Fitting a nanobody to a DUF6934 family protein

How does a protein loop hold on to a surface that is part greasy and part polar? This site, on a DUF6934 family protein from Spirosomataceae, mixes hydrophobic strand residues with histidines, serines and threonines. Covering the greasy parts sheds water favorably, but any polar group buried along the way needs a new partner.

The target: MTEPFYEFTILDKAHRFDFVSIGERIIKKTIIFHQTHHSGIYSLTLADITENQELDVYNVSDNGDMRTILSTVLRTISVFLERYPKAKVVFSGSTPSRTRLYQIAINHELSNFQSRFLIEGYTQKNGFEPFTKNKSYDGFAISVKKP

The starting binder, a nanobody: QVQLVESGGGLVQAGGSLRLSCAVSGRTYGPYTVGWFRQAPGKEREFVATIVLGSGRTLYADSVKGRFTISRDTAKNMVFLQMNSLKIEDTALYYCAVSDLPLGLLFTKESDYAYWGQGTQVTVSS

Computed backbone of the complex, before any changes:
């Protein structure tokens, strides 16, 4: 662990991860994994948990701690894939700037992740390709390396 | 489960306007891409327009550029297709669809979309 991340509660057979963002405010957040219509491919969603216990995926707050939040997301992907090693997780930021921050977080964790995981970057022109440091991507995929 | 319901179709004279609505209900866990497709009798379903819910970015089929506008109301989980300067060739069953891939992409192919509405008929008369 080379970046700080928030401790999280593992729920729904490791499909939901709840944590508390502590920054300018105290904000309940969740990370949810759900299967896509492509077999074996999962997506994830980062959301605020509102006072009504509803999920806000569109107005996800910036609490001054976005790097810590994104490092937390990467850790939940690791936990999810250890429990579901045949899955592939596809994700991006809710904005282009948040996608850039994911790329920075991935770069920072790359040496730890590459021993166990295959990391791919997505561009609209080229589709998925092996993740290359310092190349811009529109999205990412992480899966367990095959033995 | 995610459900989509289109409304706003009907009969309209050529040159007229019509606004289609797509209500997205059920649990969705991320900003996705919503698309409009249409199918004329005896033809394959074709792409019309798409919008990325998170960013608001849009893309249109060449046949509708400048005449159709796609928009969204994320608070109400609604997507709209404003259709102006309608032509007889726009007569079709119009479907909305939503992708379950949160990549922020302008998807144009049917295979990119996971959930589909039942469609709403638009008939343009001369």
């Amino acid at each position: 662990m080379t970046e700080p991340f928030y401790e999280f509660t593992i729920l729904d057979k490791a499909h939901r991860f709840d944590f508390v963002s502590i920054g300018e405010r105290i904000i309940k957040k969740t990370i949810i994994f759900h299967q896509t219509h492509h077999s074996g491919i999962y997506s994830l969603t980062l959301a605020d948990i509102t006072e009504n216990q509803e999920l806000d995926v569109y107005n996800v707050s910036d609490n001054g701690d976005m790097r810590t939040i994104l490092s937390t997301v990467l850790r939940t992907i690791s936990v999810f894939l250890e429990r579901y090693p045949k899955a592939k997780v596809v994700f991006s930021g809710s904005t282009p700037s948040r996608t850039r921050l994911y790329q920075i977080a991935i770069n920072h964790e790359l040496s730890n992740f590459q021993s166990r995981f295959l990391i791919e970057g997505y561009t609209q022109k080229n589709g998925f390709e092996p993740f290359t440091k310092n190349k811009s991507y529109d999205g990412f995929a992480i899966s367990v390396k095959k033995p | 489960q995610v459900q989509l319901v289109e409304s706003g179709g009907g009969l309209v004279q050529a040159g007229g306007s019509l606004r289609l609505s797509c209500a997205v209900s059920g649990r969705t866990y991320g900003p996705y891409t919503v698309g409009w497709f249409r199918q004329a009798p005896g033809k394959e379903r074709e792409f019309v327009a798409t919008i990325v819910l998170g960013s608001g970015r849009t893309l249109y089929a060449d046949s509708v550029k400048g005449r159709f506008t796609i928009s969204r109301d994320t608070a109400k989980n609604m997507v709209f297709l404003q259709m102006n300067s309608l032509k007889i060739e726009d007569t079709a069953l119009y479907y909305c669809a939503v992708s379950d891939l949160p990549l922020g992409l302008l998807f144009t192919k049917e295979s990119d979309y996971a959930y589909w509405g039942q469609g709403t008929q638009v008939t343009v008369s001369s």

Residues are numbered sequentially along each chain, without an antibody numbering scheme. Every structure and outcome here is computed rather than measured. Each mutant is compared with the parent, the best design up to that point.

1. Problem: What's the binding verdict on phenylalanine in place of Pro31 in CDR1, with glutamate in place of Asp100 in CDR3? Solution: Indifferent, with no real change predicted, so the parent stays. Pro31 rests against target Tyr58 and Ser94, while phenylalanine only grazes Tyr58. Glutamate keeps aspartate's hydrogen bonds to the side chain and backbone of target His37, suggesting room for a longer acid.

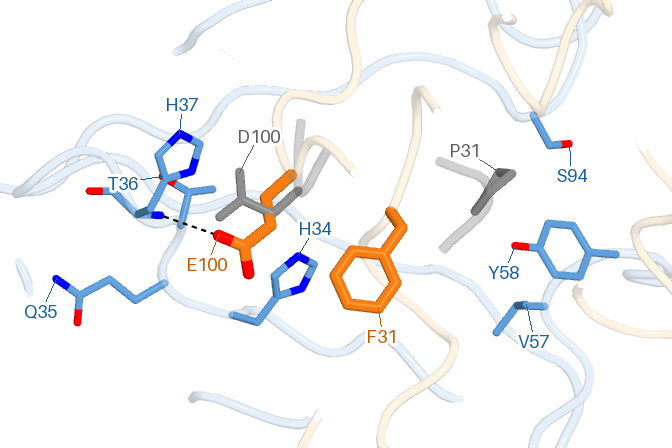
Glutamate at 100 and phenylalanine at 31, with old side chains gray, new ones orange and target residues, including His37 and Tyr58, blue. Here and below, any dashes link polar atoms that lie close in one sampled model; the text counts only contacts that most of the models share.

2. Problem: Tighter or looser binding with aspartate in place of Leu101 in CDR3? Solution: Much looser, the prediction says, and the parent stays. Leucine lies against target Thr36 and His38, whereas the mutant cannot be placed reliably. A plausible reason is the cost of stripping water from a carboxylate here.

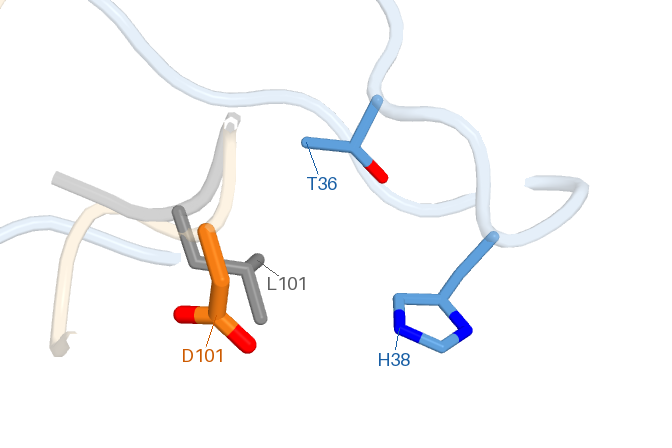
Aspartate in place of Leu101, with target Thr36 and His38.

3. Problem: Assume asparagine replaces both Pro31 and Asp100. Is binding predicted to drop? Solution: No, it is predicted to stay about level, and neither edit is kept. The binder shifts, leaving Asn31 brushing target Ser92 and Asn100 bonded to target His37 through backbone alone. Binder Leu103 and Tyr115 pick up contacts with target Tyr122 and His37 respectively, which may compensate.

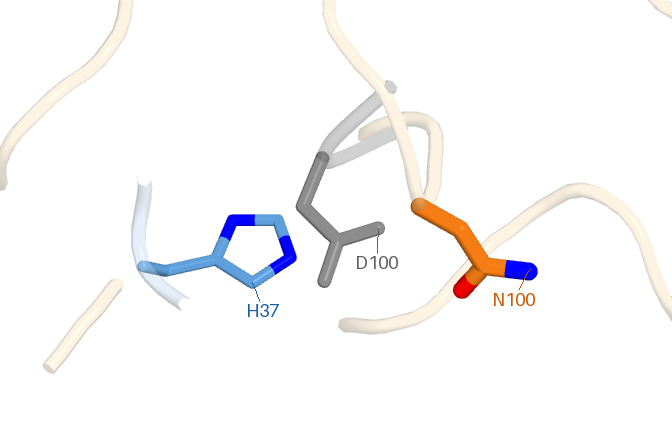
Asparagine in place of Asp100 near target His37, with the old binder laid onto the new pose.

4. Problem: What's the verdict on leucine in place of Gly30 in CDR1, plus glycine in place of Pro102 and valine in place of Leu105 in CDR3? Solution: Favorable, with stronger predicted binding, making this the new parent. Valine keeps leucine's contact with target Tyr122 and adds Asp138. Leu30 and Gly102 touch the target only lightly, but binder Asp100 gains a backbone hydrogen bond to target Ser43. Removing proline's ring may let the loop settle differently, though no edit can claim the credit alone.

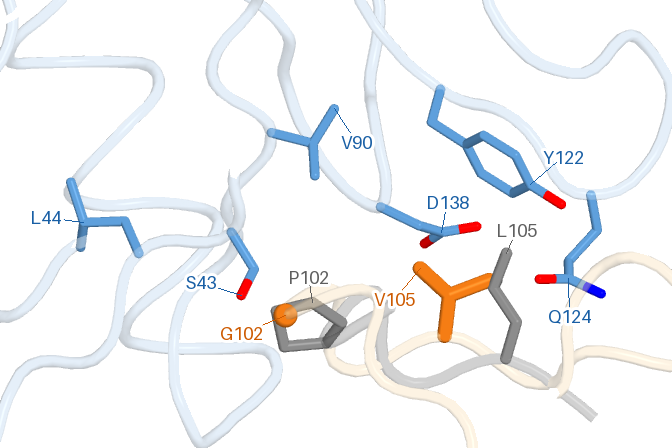
Glycine at 102 and valine at 105, with target Ser43, Val90, Tyr122 and Asp138.

5. Problem: Tighter or looser with serine in place of Leu101 and tyrosine in place of Ala114, both in CDR3? Solution: Neither, really, as modelled, so the parent stands. Serine gives up leucine's contacts with target Thr36, His37 and His38, while tyrosine meets His37 as alanine does. New contacts, including binder Arg57 against target Pro96, may offset the loss. Leucine is apparently dispensable in this combination, which hints that aspartate's trouble was its charge.

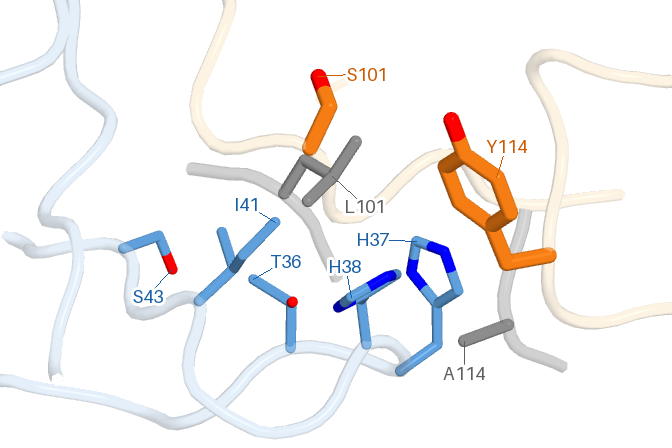
Serine at 101 and tyrosine at 114, with target Thr36, His37 and His38.

6. Problem: Assume serine in place of Tyr29 in CDR1 and glutamine in place of Ser111 in CDR3. Is binding predicted to drop? Solution: Yes, it is predicted to drop, and both edits are discarded. Tyrosine leans on target His34, which the small serine merely skims. Glutamine loses Ser111's backbone hydrogen bond to target His37 and finds no lasting partner. Either loss could be responsible.

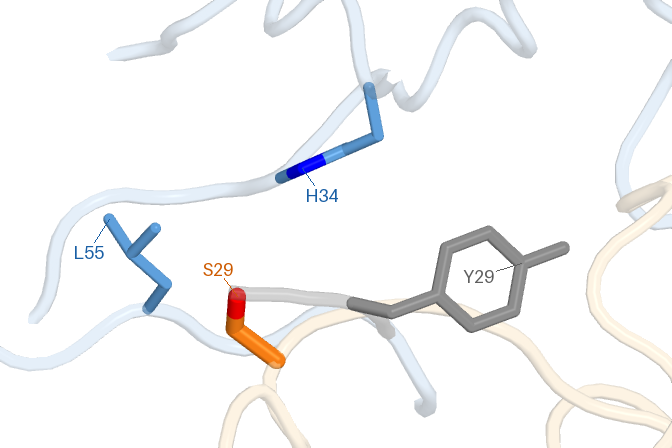
Serine in place of Tyr29 near target His34 and Leu55, with the old binder laid onto the new pose.

7. Problem: What's the verdict on leucine in place of Asp100, with glutamine in place of Ala114? Solution: Strongly unfavorable, with far weaker predicted binding, so the parent remains. Both original residues contact target His37, and the mutant yields no trustworthy complex. Leucine is close to aspartate in shape, but its side chain cannot hydrogen bond, making it the likelier culprit.

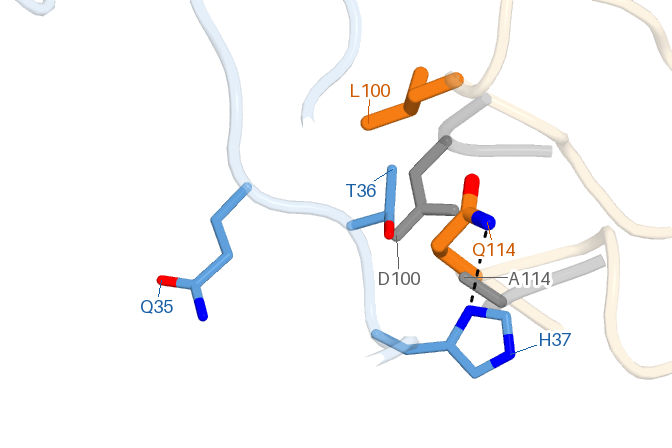
Leucine at 100 and glutamine at 114, with target Gln35, Thr36 and His37.

8. Problem: Tighter or looser with leucine in place of Tyr113 in CDR3? Solution: Tighter, by prediction, and this mutant becomes the parent. Either side chain makes only glancing contact with target His37, so local contacts don't explain the gain. The effect may be indirect: binder Tyr32 now meets target Gly93 and Ser94, while framework Thr74 leaves target Tyr58.

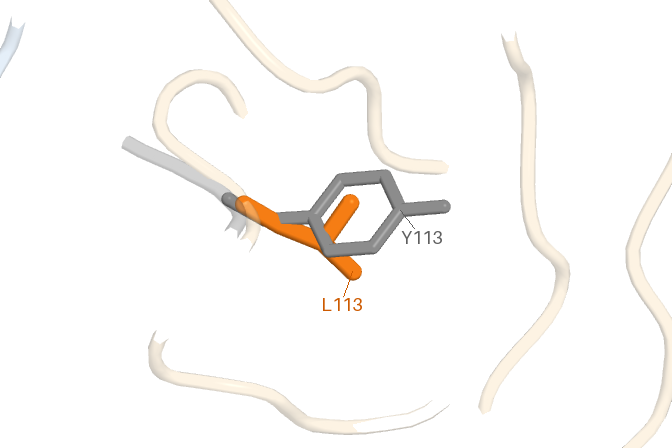
Leucine in place of Tyr113, with no target residue close enough to be drawn.

9. Problem: Assume asparagine in place of Asp100 and lysine in place of Val105. Is binding predicted to drop? Solution: Yes, a steep drop is predicted, and the parent stays. Asparagine keeps the hydrogen bonds to target His37 but loses the backbone bond to Ser43. Lysine still touches target Tyr122, yet loses Asp138 despite its opposite charge. Since asparagine was tolerated in mutant 3, suspicion falls on lysine, although that comparison involves a different parent.

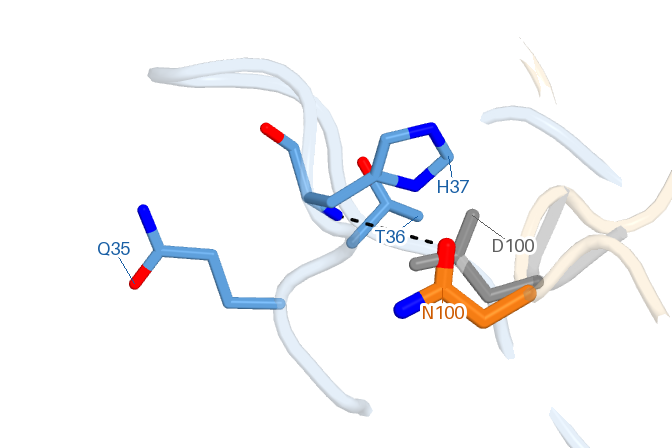
Asparagine in place of Asp100, with target Gln35, Thr36 and His37.

10. Problem: What's the verdict on tryptophan in place of Ser55 in CDR2, with valine in place of Leu103 and asparagine in place of Val105 in CDR3? Solution: Unfavorable, with much weaker binding expected, so none is kept. Tryptophan extends serine's contact with target Pro96 and hydrogen bonds to nearby backbone, while asparagine bonds to target Tyr122 and Gln124. But Leu103 nestles among target Val90, Phe91, Tyr122, Phe128 and Gly139, and the shorter valine reaches only Gly139. The added bonds apparently cannot pay for leaving that hydrophobic pocket underfilled.

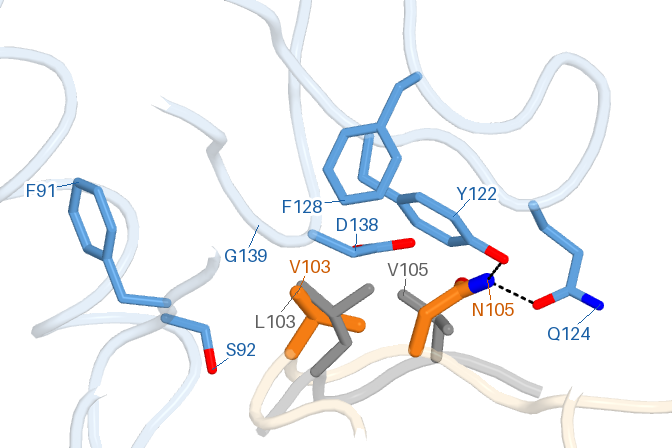
Valine at 103 and asparagine at 105, with target Phe91, Tyr122, Gln124, Phe128 and Gly139.

11. Problem: Tighter or looser with methionine in place of Leu103 and glutamine in place of Asp112 in CDR3? Solution: Looser, as computed, so the parent holds. Methionine retains most of the pocket but trades target Tyr122 for Ser92, and binder Gly102 loses its backbone bond to that serine. Position 112 hardly meets the target either way. A flexible, unbranched chain may fit less snugly than leucine.

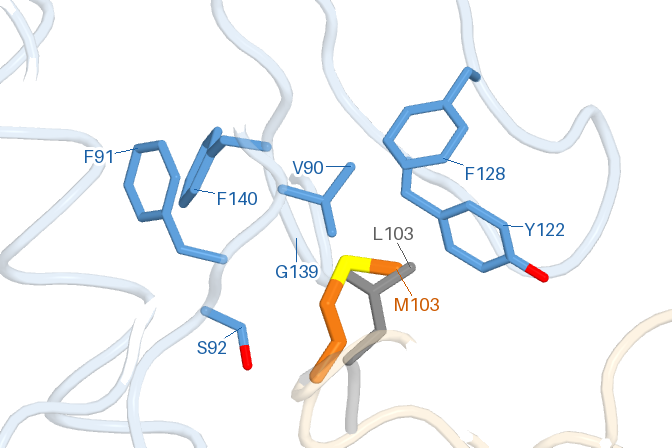
Methionine in place of Leu103, with target Val90, Phe91, Ser92, Tyr122 and Phe128.

12. Problem: Assume valine in place of Thr28 in CDR1 and leucine in place of Asp100. Is binding predicted to drop? Solution: Yes, it is predicted to fall sharply, and both edits are dropped. Thr28 touches target Leu55 and bonds through its backbone to Thr45, but the mutant has no dependable placement to compare. Leu100 has now accompanied this result twice, which suggests that target His37 needs a polar partner there.

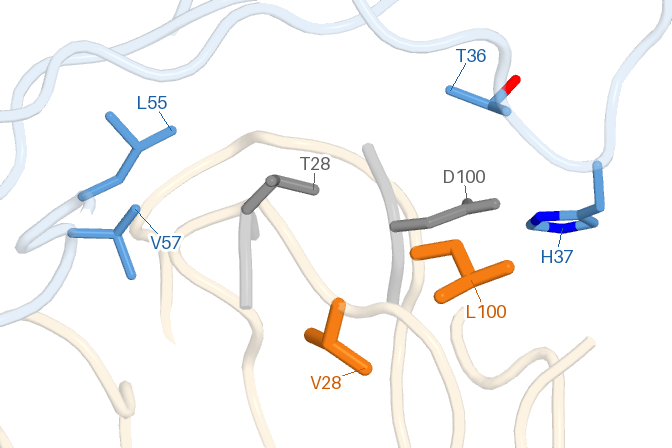
Leucine at 100 and valine at 28, with target Thr36, His37, Leu55 and Val57.

13. Problem: What's the verdict on aspartate in place of Leu103? Solution: Very unfavorable, with far weaker predicted binding, and the parent is unchanged. No convincing complex emerges. This lone edit offers a charge to the pocket around target Val90, Phe91 and Phe128, where little could plausibly replace the carboxylate's water.

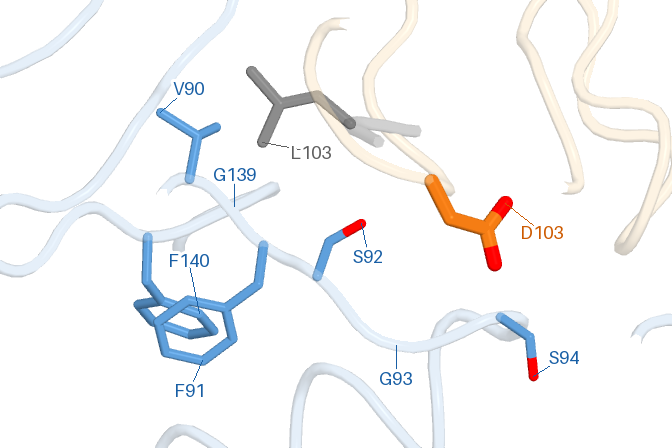
Aspartate in place of Leu103, with target Val90, Phe91, Gly139 and Phe140.

14. Problem: Tighter or looser with isoleucine in place of Leu103 and phenylalanine in place of Val105? Solution: Far looser in the model, so the parent stays. Of leucine's pocket contacts, isoleucine keeps only target Val90, while phenylalanine holds target Tyr122 but loses Asp138. Both are hydrophobic, so shape is the likely issue. Like valine, isoleucine branches next to the backbone, which may hinder entry into the pocket.

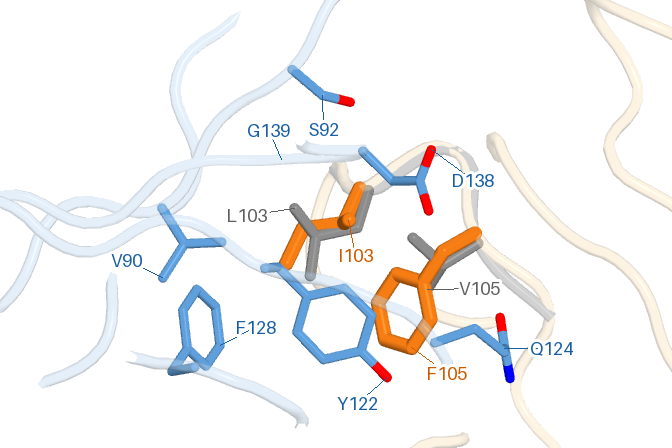
Isoleucine at 103 and phenylalanine at 105, with target Val90, Tyr122, Phe128 and Asp138.

15. Problem: Assume tyrosine in place of Pro31 in CDR1 and glycine in place of Leu106 in CDR3. Is binding predicted to drop? Solution: No, it is predicted to rise greatly, and both edits are kept. Pro31 has no stable contact in this parent, and tyrosine just brushes target Tyr58. Glycine preserves leucine's backbone hydrogen bond to target Gln124. Those contacts explain little, but binder Tyr29 now settles against target Ile32, Thr45 and Leu55, so the gain may come from reseating CDR1.

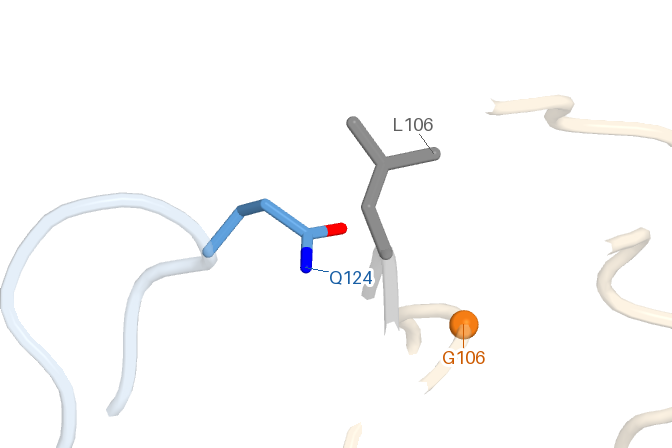
Glycine in place of Leu106, with target Gln124.

Mutant 15 is the best design overall, with a confidently modelled interface and far stronger predicted binding than the start. It carries Leu30, Tyr31, Gly102, Val105, Gly106 and Leu113.

Its sequence: QVQLVESGGGLVQAGGSLRLSCAVSGRTYLYYTVGWFRQAPGKEREFVATIVLGSGRTLYADSVKGRFTISRDTAKNMVFLQMNSLKIEDTALYYCAVSDLGLGVGFTKESDLAYWGQGTQVTVSS

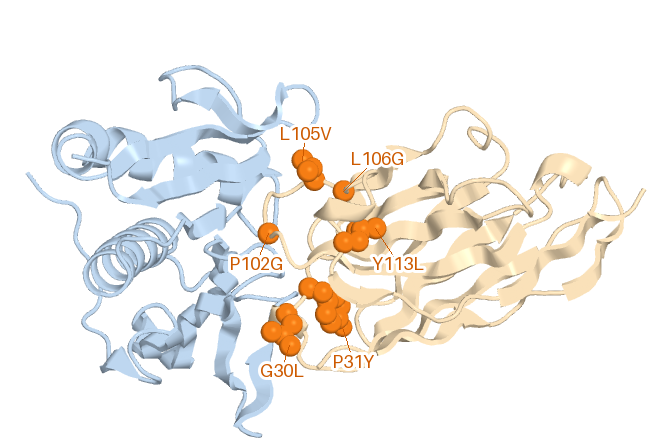
The whole final complex, target pale blue and binder pale orange, with side chains that differ from the start as orange spheres.

What does this target want? The predictions favor a CDR3 that carries both a hydrophobic and a polar anchor. Binder Leu103 suits the pocket at target Val90, Tyr122 and Phe128, with compact Val105 alongside. Position 100 needs a hydrogen bonding side chain for target His37: aspartate is the one retained, with glutamate and asparagine tolerated in some combinations. Binder Leu101 and Ser111 meet the same histidine loop.

Backbone matters too. Binder glycines at 102, 104 and 106 hydrogen bond to target Ser43, Phe91, Ser92 and Gln124 between them. In CDR1, the predictions favor keeping aromatic Tyr29 against target Ile32, Thr45 and Leu55.

They disfavor aspartate at binder positions 101 and 103, leucine at 100 and, judging from combined edits, other hydrophobic shapes at 103 or lysine, asparagine or phenylalanine at 105. Above all, avoid trading the fit of Leu103 for extra contacts elsewhere.